Nanobody variants against an Actinomycetospora PASTA-domain protein

The target is a beta-lactam-binding protein with a PASTA domain from Actinomycetospora, possibly represented here by a single domain.

Target sequence: MSEDTATTSSRPAARVPELTGVPVSEAHDRALDAGLLAVPENAFHTAAGRAHVGRQDPEPGTSVETGSIVRIWISSD

Starting nanobody (VHH): QVQLVESGGGLVQPGGSLRLSCAASGFGFTIYAMGWYRQAPGKQRELVARFTSFGSTKYADSVKGRFTISGDNAKNTVYLQMNSLKPEDTAVYYCNAMVTGESNPDRLNIYWGQGTQVTVSS

The two are predicted to dock like this:
């Protein structure tokens, strides 16, 4: 597998981290570590604190501009 | 626009303490995170401590138990209490704020202070 890493990107990018499967507060923290903002697309809350990210968009590893949003869908299972 | 004003750096002996503060000024923004990064000569800038509006606090492993981040939401101010300072804590400490504007809430903006020097030396 060869990748032309000699080609300089004209625009710095942030890579979308893996947010699925973690508690919502950790997902927000991971997004901030990458320079991104996690935005809940649903207001699905439970008092038991079992809320975690069930789905995200874009997928992990996607290149986006710093400061971009990552949409997350919260699940209470 | 957001301005960050840092203070509290200086020269201190090993085992000493310093308290850094950083105030965010301006209006029309929502703060999602404030914190401190540091950079020693020849090293990459690293997170020291971050406090988020999501209720989480994160510390670098090398400072856990010695540094405490706290905030005063009424003043948009974050503090870093640094105790038991060691020579390896010597670095420029940068305040960081991650915010959204009220007119563009879907874009995270990242602001940095100019840095304050902390030197731990006997």
């Amino acid at each position: 597998m060869s990748e032309d890493t000699a080609t300089t990107s004209s625009r710095p990018a942030a890579r979308v981290p893996e947010l699925t499967g973690v508690p919502v507060s950790e997902a927000h923290d991971r997004a901030l570590d990458a320079g991104l903002l996690a935005v809940p697309e649903n207001a699905f809350h439970t008092a038991a604190g079992r809320a975690h990210v069930g789905r995200q968009d874009p997928e992990p590893g996607t290149s986006v501009e710093t400061g971009s949003i990552v949409r997350i869908w919260i699940s209470s299972d | 626009q957001v301005q960050l004003v840092e203070s509290g750096g200086g020269l201190v002996q090993p085992g000493g303490s310093l308290r850094l503060s950083c105030a965010a000024s301006g209006f029309g923004f929502t703060i999602y995170a404030m914190g401190w990064y540091r950079q020693a000569p020849g090293k990459q800038r690293e997170l020291v401590a971050r406090f988020t509006s999501f209720g989480s606090t994160k510390y670098a492993d090398s400072v856990k138990g010695r540094f405490t981040i706290s905030g005063d939401n009424a003043k948009n101010t974050v503090y870093l209490q640094m105790n038991s300072l060691k020579p390896e804590d010597t670095a420029v400490y940068y305040c960081n704020a991650m915010v959204t504007g009220e007119s563009n809430p879907d874009r995270l903006n990242i602001y940095w202070g100019q840095g304050t020097q902390v030197t731990v030396s006997s």

Numbering is sequential along each chain. Every structure and binding effect here is computed rather than measured.

The target site combines a helical face (S25, H28, D29, L32, D33), the stretch from G35 to E41, and a loop and strand from E65 to R71. At the start, binder R50 forms salt bridges with target D29 and D33, binder K58 with D33, and binder R107 with E65. Binder L108 rests against target L32, L36, L37 and G67. All mutations are in the binder.

Variant 1. For F to T at position 54, K to Y at 58 and M to I at 98, the predicted effect is that binding gets much weaker. In the starting design, these residues meet target H28, D33 and L32, respectively. No reliable pose emerges, so the cost of losing the lysine's charge cannot be separated from altered packing.

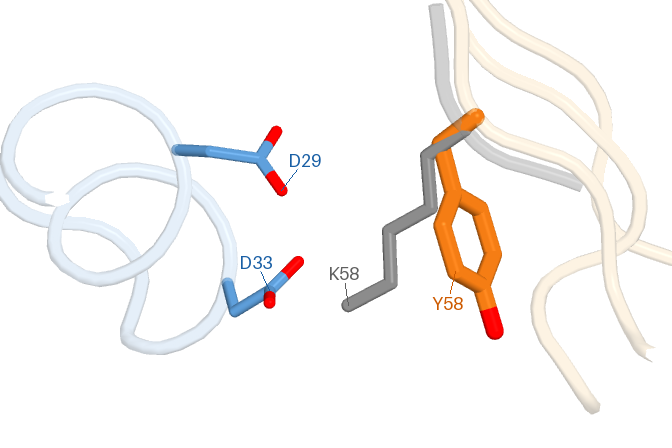
K to Y at 58, overlaid on the earlier pose near target D29 and D33, with the old side chain gray, the new orange and the target blue. Here and below, any dashes link polar atoms that lie close in one sampled model; the text counts only contacts that most of the models share.

Variant 2. With Y to L at position 32, F to T at 54 and T to E at 100 applied, binding is presumably reduced. Positions 32 and 100 touch target L37 much as before, but T54 loses the phenylalanine's contact with target H28. Threonine may be too short to reach it.

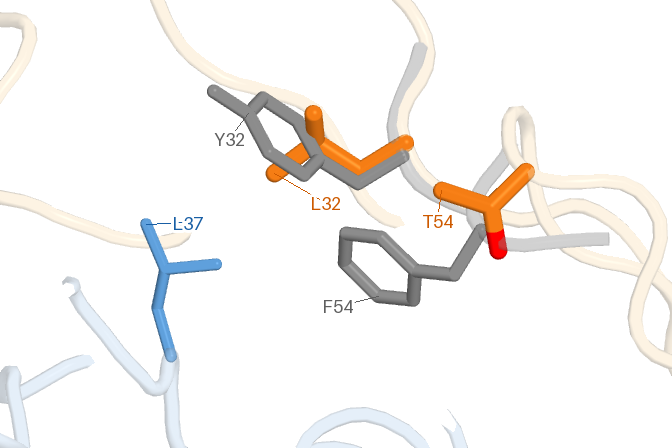
F to T at 54 and Y to L at 32, with target L37 and the old binder overlaid on the new pose.

Variant 3. For Y to G at position 32 with T to Y at 52, predicted affinity falls sharply, and the binder cannot be placed with confidence. Glycine removes the ring lying against target L37, while tyrosine may crowd target D29 and L32, which threonine only grazes.

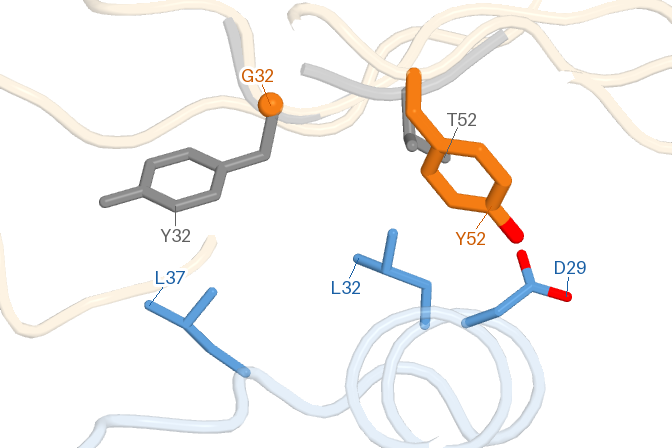
T to Y at 52 and Y to G at 32, overlaid near target D29, L32 and L37.

Variant 4. Provided P to L at position 105 and D to R at 106 are present, the binder's hold is expected to tighten. In CDR3, position 105 still only brushes target L37. Where D106 makes little contact, R106 pairs with target E41 and leans on I69, despite the like charge of target R71 nearby. Binder Y32 and R107 also gain hydrogen bonds, to target H28 and the T66 backbone. This becomes the current lead.

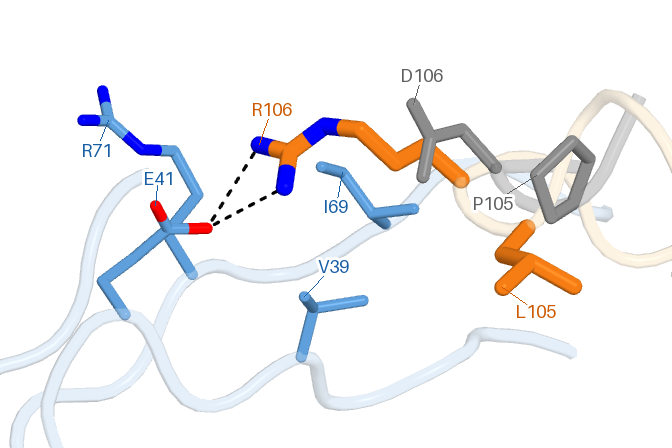
D to R at 106 and P to L at 105, with target V39, E41, I69 and R71.

Variant 5. Our model estimates that R to Y at position 106 and R to S at 107 greatly diminish binding. Y106 lies against target V39 and I69, but the salt bridges to target E41 and E65 disappear, as does the hydrogen bond to T66. Aromatic packing apparently cannot make up for them.

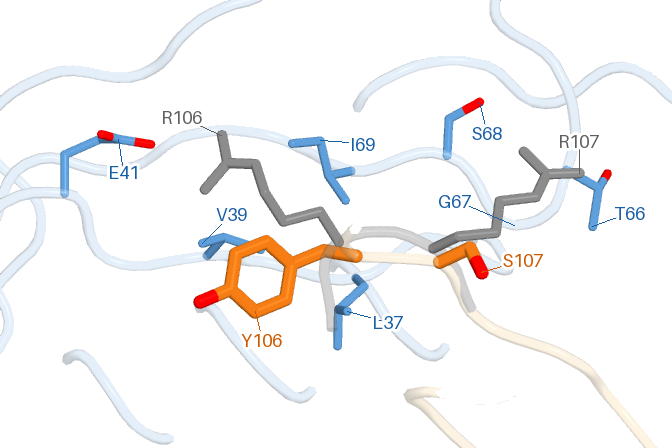
R to Y at 106 and R to S at 107, with target V39, E41, T66 and I69.

Variant 6. Y to G at position 32, R to G at 107, I to M at 110: binder likely far looser than the current lead. No dependable pose results. The glycines remove side chains that engage target H28, L32, L37 and E65, and may make their loops floppier. The replaced I110 rests on target G35 in the lead.

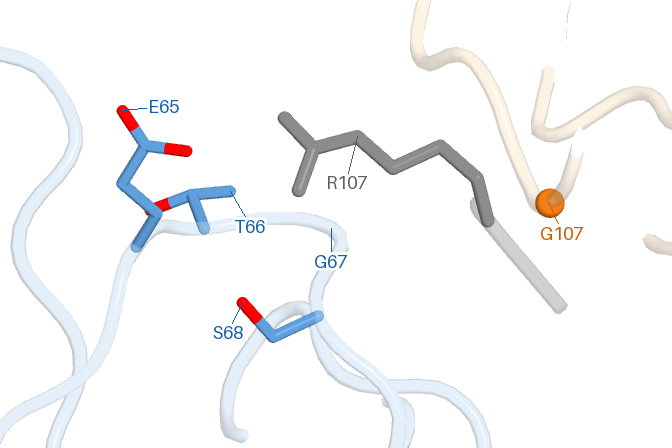
R to G at 107, overlaid near target E65, T66 and G67.

Variant 7. For R to Y at position 50 and R to I at 106, the expected effect is that binding gets far weaker. The pose is uncertain, but neither neutral replacement can reproduce the arginines' salt bridges to target D29, D33 and E41.

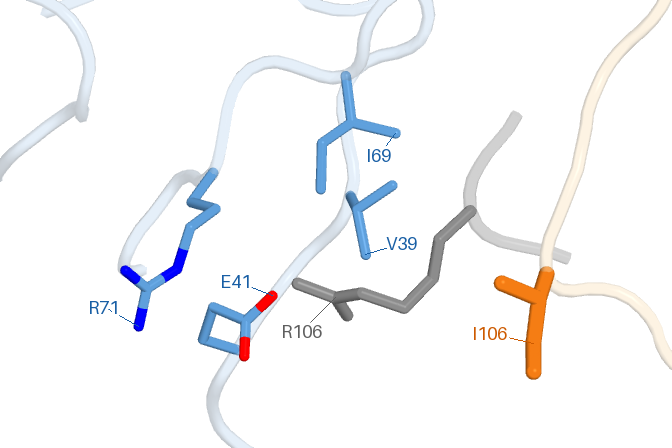
R to I at 106, overlaid near target E41, I69 and R71.

Variant 8. With T to M at position 52 and L to I at 108 applied, modelled binding is greatly reduced. M52 packs more fully than threonine, against target H28, D29 and L32. I108 keeps the backbone hydrogen bond to target G67 but loses L36. Isoleucine's branching may fit poorly, or methionine may crowd the helix; added contact alone is no guarantee of improvement.

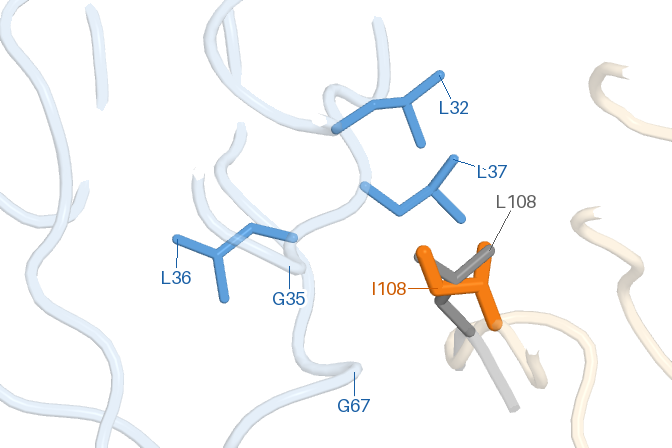
L to I at 108, with target L32, L36, L37 and G67.

Variant 9. For R to T at position 50, R to I at 106 and R to S at 107, computed affinity drops steeply, with no credible pose. Target D29, D33, E41 and E65 all lose arginine partners, plausibly loosening both sides of the site at once.

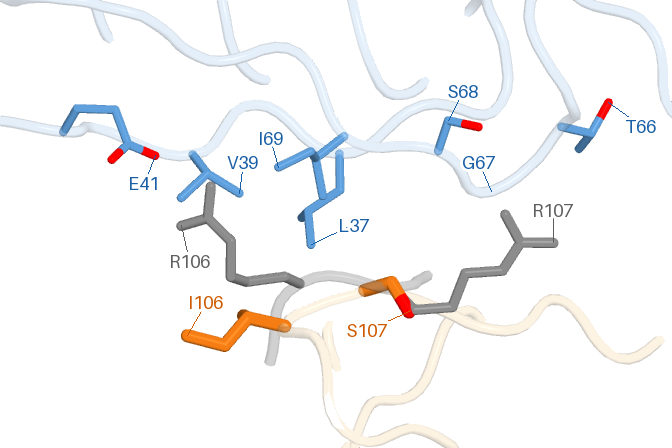
R to I at 106 and R to S at 107, overlaid near target E41, T66 and I69.

Variant 10. Given Y to R at position 32, S to T at 56 and G to L at 101, the hold is predicted to tighten. R32 gives up tyrosine's packing and its hydrogen bond to target H28, and position 101 still has no lasting contact. However, T56 packs against target S25 and hydrogen-bonds to D29, which serine only skims, while binder T52 settles onto target L32. These CDR2 gains may outweigh the losses. This becomes the current lead.

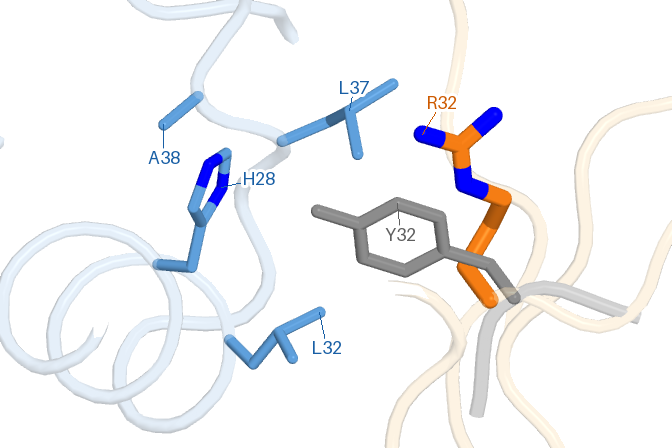
Y to R at 32, with target H28, L32 and L37.

Variant 11. Our model estimates that T to A at position 52 and R to D at 106 leave binding about the same. Packing against target L32 and I69 fades and the E41 salt bridge goes, while binder T56 gains a backbone hydrogen bond with target D29. The bridge therefore looks dispensable here. The lead is kept.

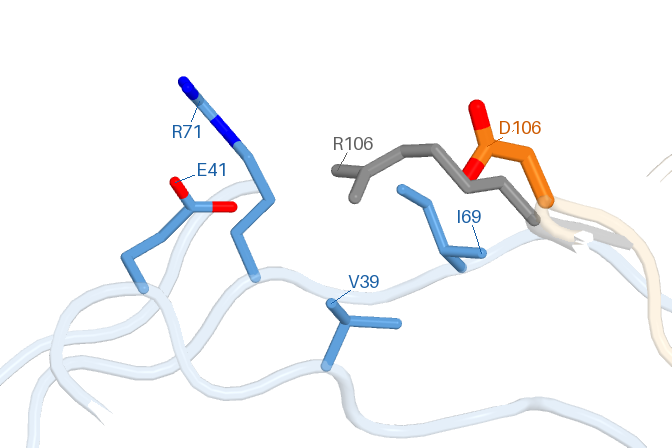
R to D at 106, with target E41, I69 and R71.

Variant 12. R to W at position 106, L to Q at 108: binder likely much looser than the current lead. Its placement is unresolved. In the lead, L108 nestles among target L32, L36 and L37, a greasy patch that probably suits a polar amide poorly. Tryptophan also forfeits the bridge to target E41.

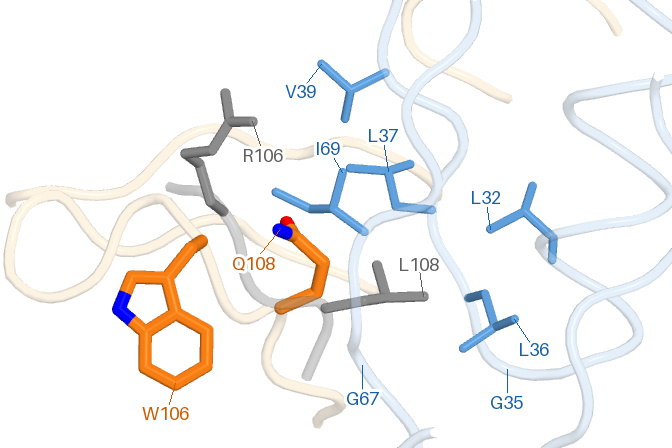
L to Q at 108 and R to W at 106, with target L32, L36, L37 and I69.

Variant 13. For A to Y at position 33, F to Y at 54 and L to E at 108, the computed effect is that binding weakens sharply. Without a trustworthy pose, the reasons are tentative: glutamate would bring charge into the target's leucine patch, and both tyrosines add bulk near target L32.

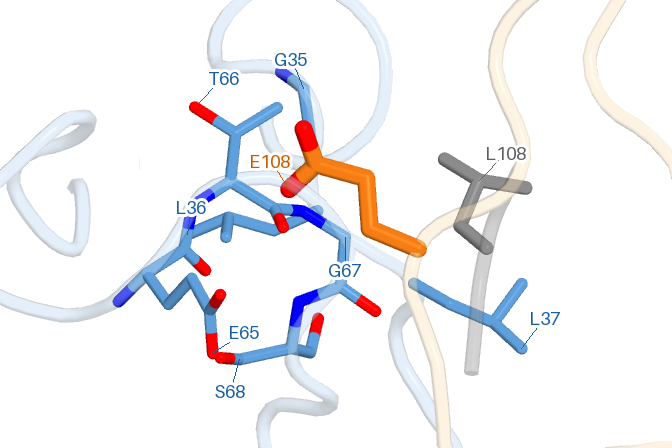
L to E at 108, overlaid near target L36, L37 and G67.

Variant 14. With F to L at position 54 and T to Y at 56 applied, binding is presumably reduced. L54 retains target H28 but loses L32. Y56 lies against target E26 and D29 without threonine's hydrogen bond. A new salt bridge from binder K58 to target D29 seems insufficient compensation.

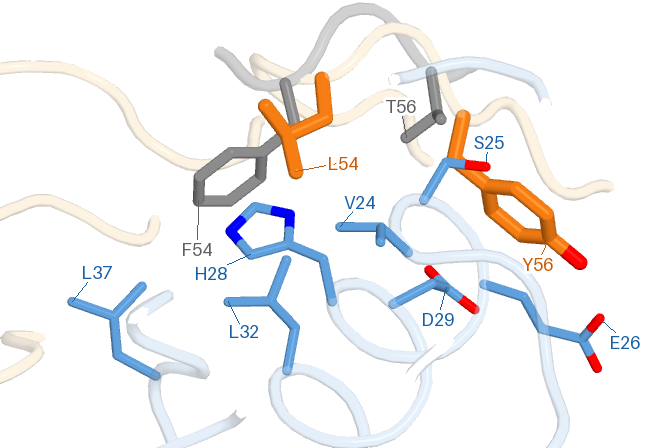
T to Y at 56 and F to L at 54, with target E26, H28, D29 and L32.

Variant 15. For F to R at position 54, R to M at 107 and L to N at 108, predicted affinity falls far below the lead's. No pose is well supported. Hydrophobic partners of target L32 turn polar, and target E65 loses its countercharge; either could hurt.

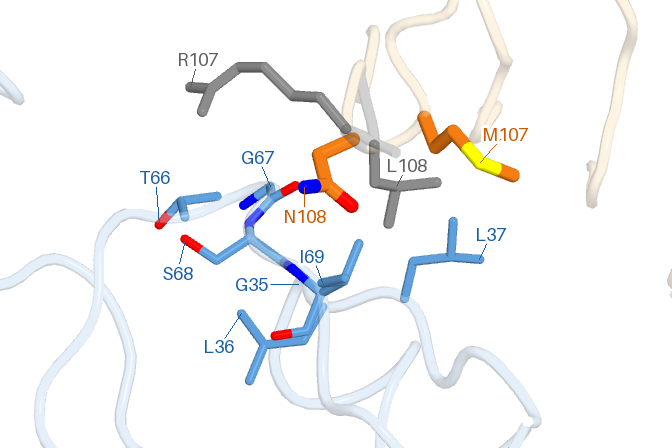
L to N at 108 and R to M at 107, overlaid near target L36, L37, T66 and G67.

Variant 16. Provided T to S at position 56, S to D at 103 and L to P at 105 are present, the modelled grip holds about steady. S56 loses packing against target S25 but keeps the D29 hydrogen bond, suggesting that a small hydroxyl side chain suffices. Positions 103 and 105 still make little or no contact. The lead is unchanged.

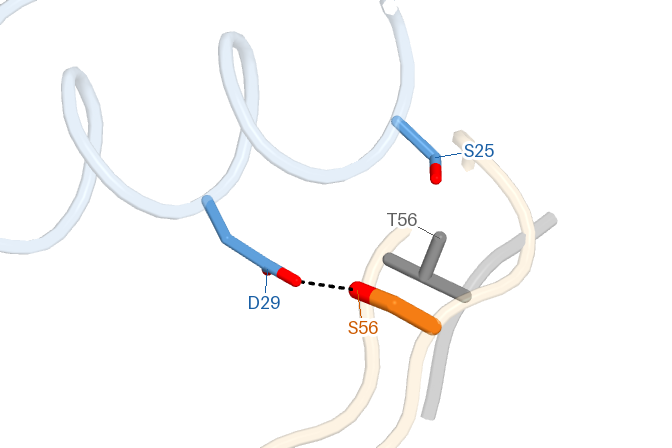
T to S at 56, with target S25 and D29.

Variant 17. Our model estimates that R to Y at position 107 and L to I at 108 severely diminish binding. The pose is unreliable, but tyrosine cannot form the salt bridge to target E65, and isoleucine may again fit poorly beside target L36.

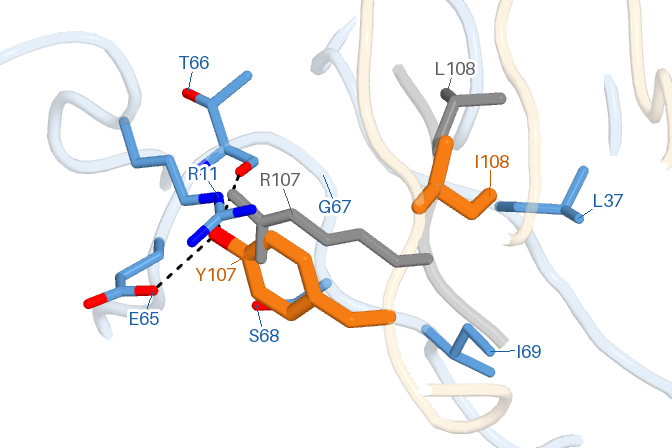
L to I at 108 and R to Y at 107, with target L37, E65 and G67.

Variant 18. F to Y at position 29, T to S at 52: binder likely tighter than the current lead. Position 29 makes no lasting contact either way, S52 eases off target L32, and binder R107 regains packing against target G67. These small shifts do not clearly explain the gain. Both mutations are carried forward.

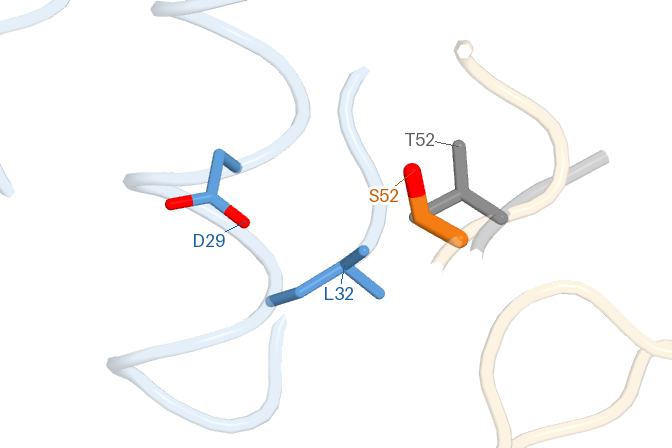
T to S at 52, with target D29 and L32.

Variant 19. For A to S at position 33, S to F at 52 and T to I at 56, the predicted effect is that binding gets much weaker, with no convincing pose. Serine adds polarity where alanine meets target L32, phenylalanine may crowd that same leucine, and isoleucine lacks a hydroxyl for target D29.

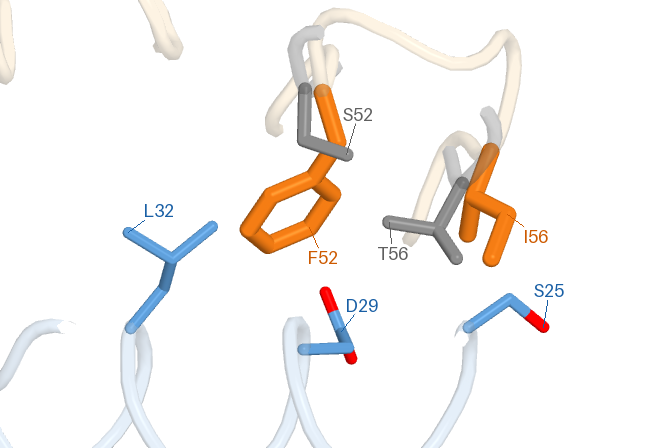
T to I at 56 and S to F at 52, overlaid near target S25, D29 and L32.

The best design is variant 18, which also carries the mutations of variants 4 and 10. It has a confidently modelled interface and is predicted to bind far better than the start.

Final sequence: QVQLVESGGGLVQPGGSLRLSCAASGFGYTIRAMGWYRQAPGKQRELVARFSSFGTTKYADSVKGRFTISGDNAKNTVYLQMNSLKPEDTAVYYCNAMVTLESNLRRLNIYWGQGTQVTVSS

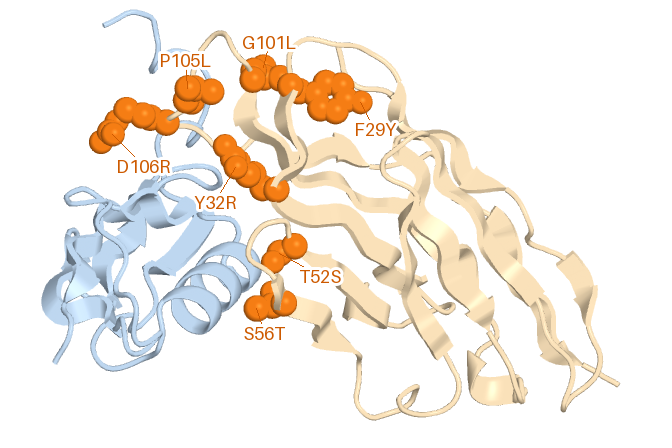
The final complex, target pale blue and binder pale orange, with side chains that differ from the start as orange spheres.

The predictions favor a hydrophobic center flanked by positive charge, although mutations always come in groups, so individual roles are inferred. Binder L108 fits against target L36 and L37 and pairs its backbone with G67, while binder A33, F54 and M98 cover target L32. On the flanks, binder R50 and K58 meet the target's helical aspartates, and binder R107 meets E65. Binder R106 reaches target E41 but appears optional. Beside the helix, the favored designs keep position 52 small and offer target D29 a hydroxyl from threonine or serine at 56. The predictions disfavor combinations that put bulk at 52, remove the charge at 50 or 107, or replace F54 or L108, even with another hydrophobic residue.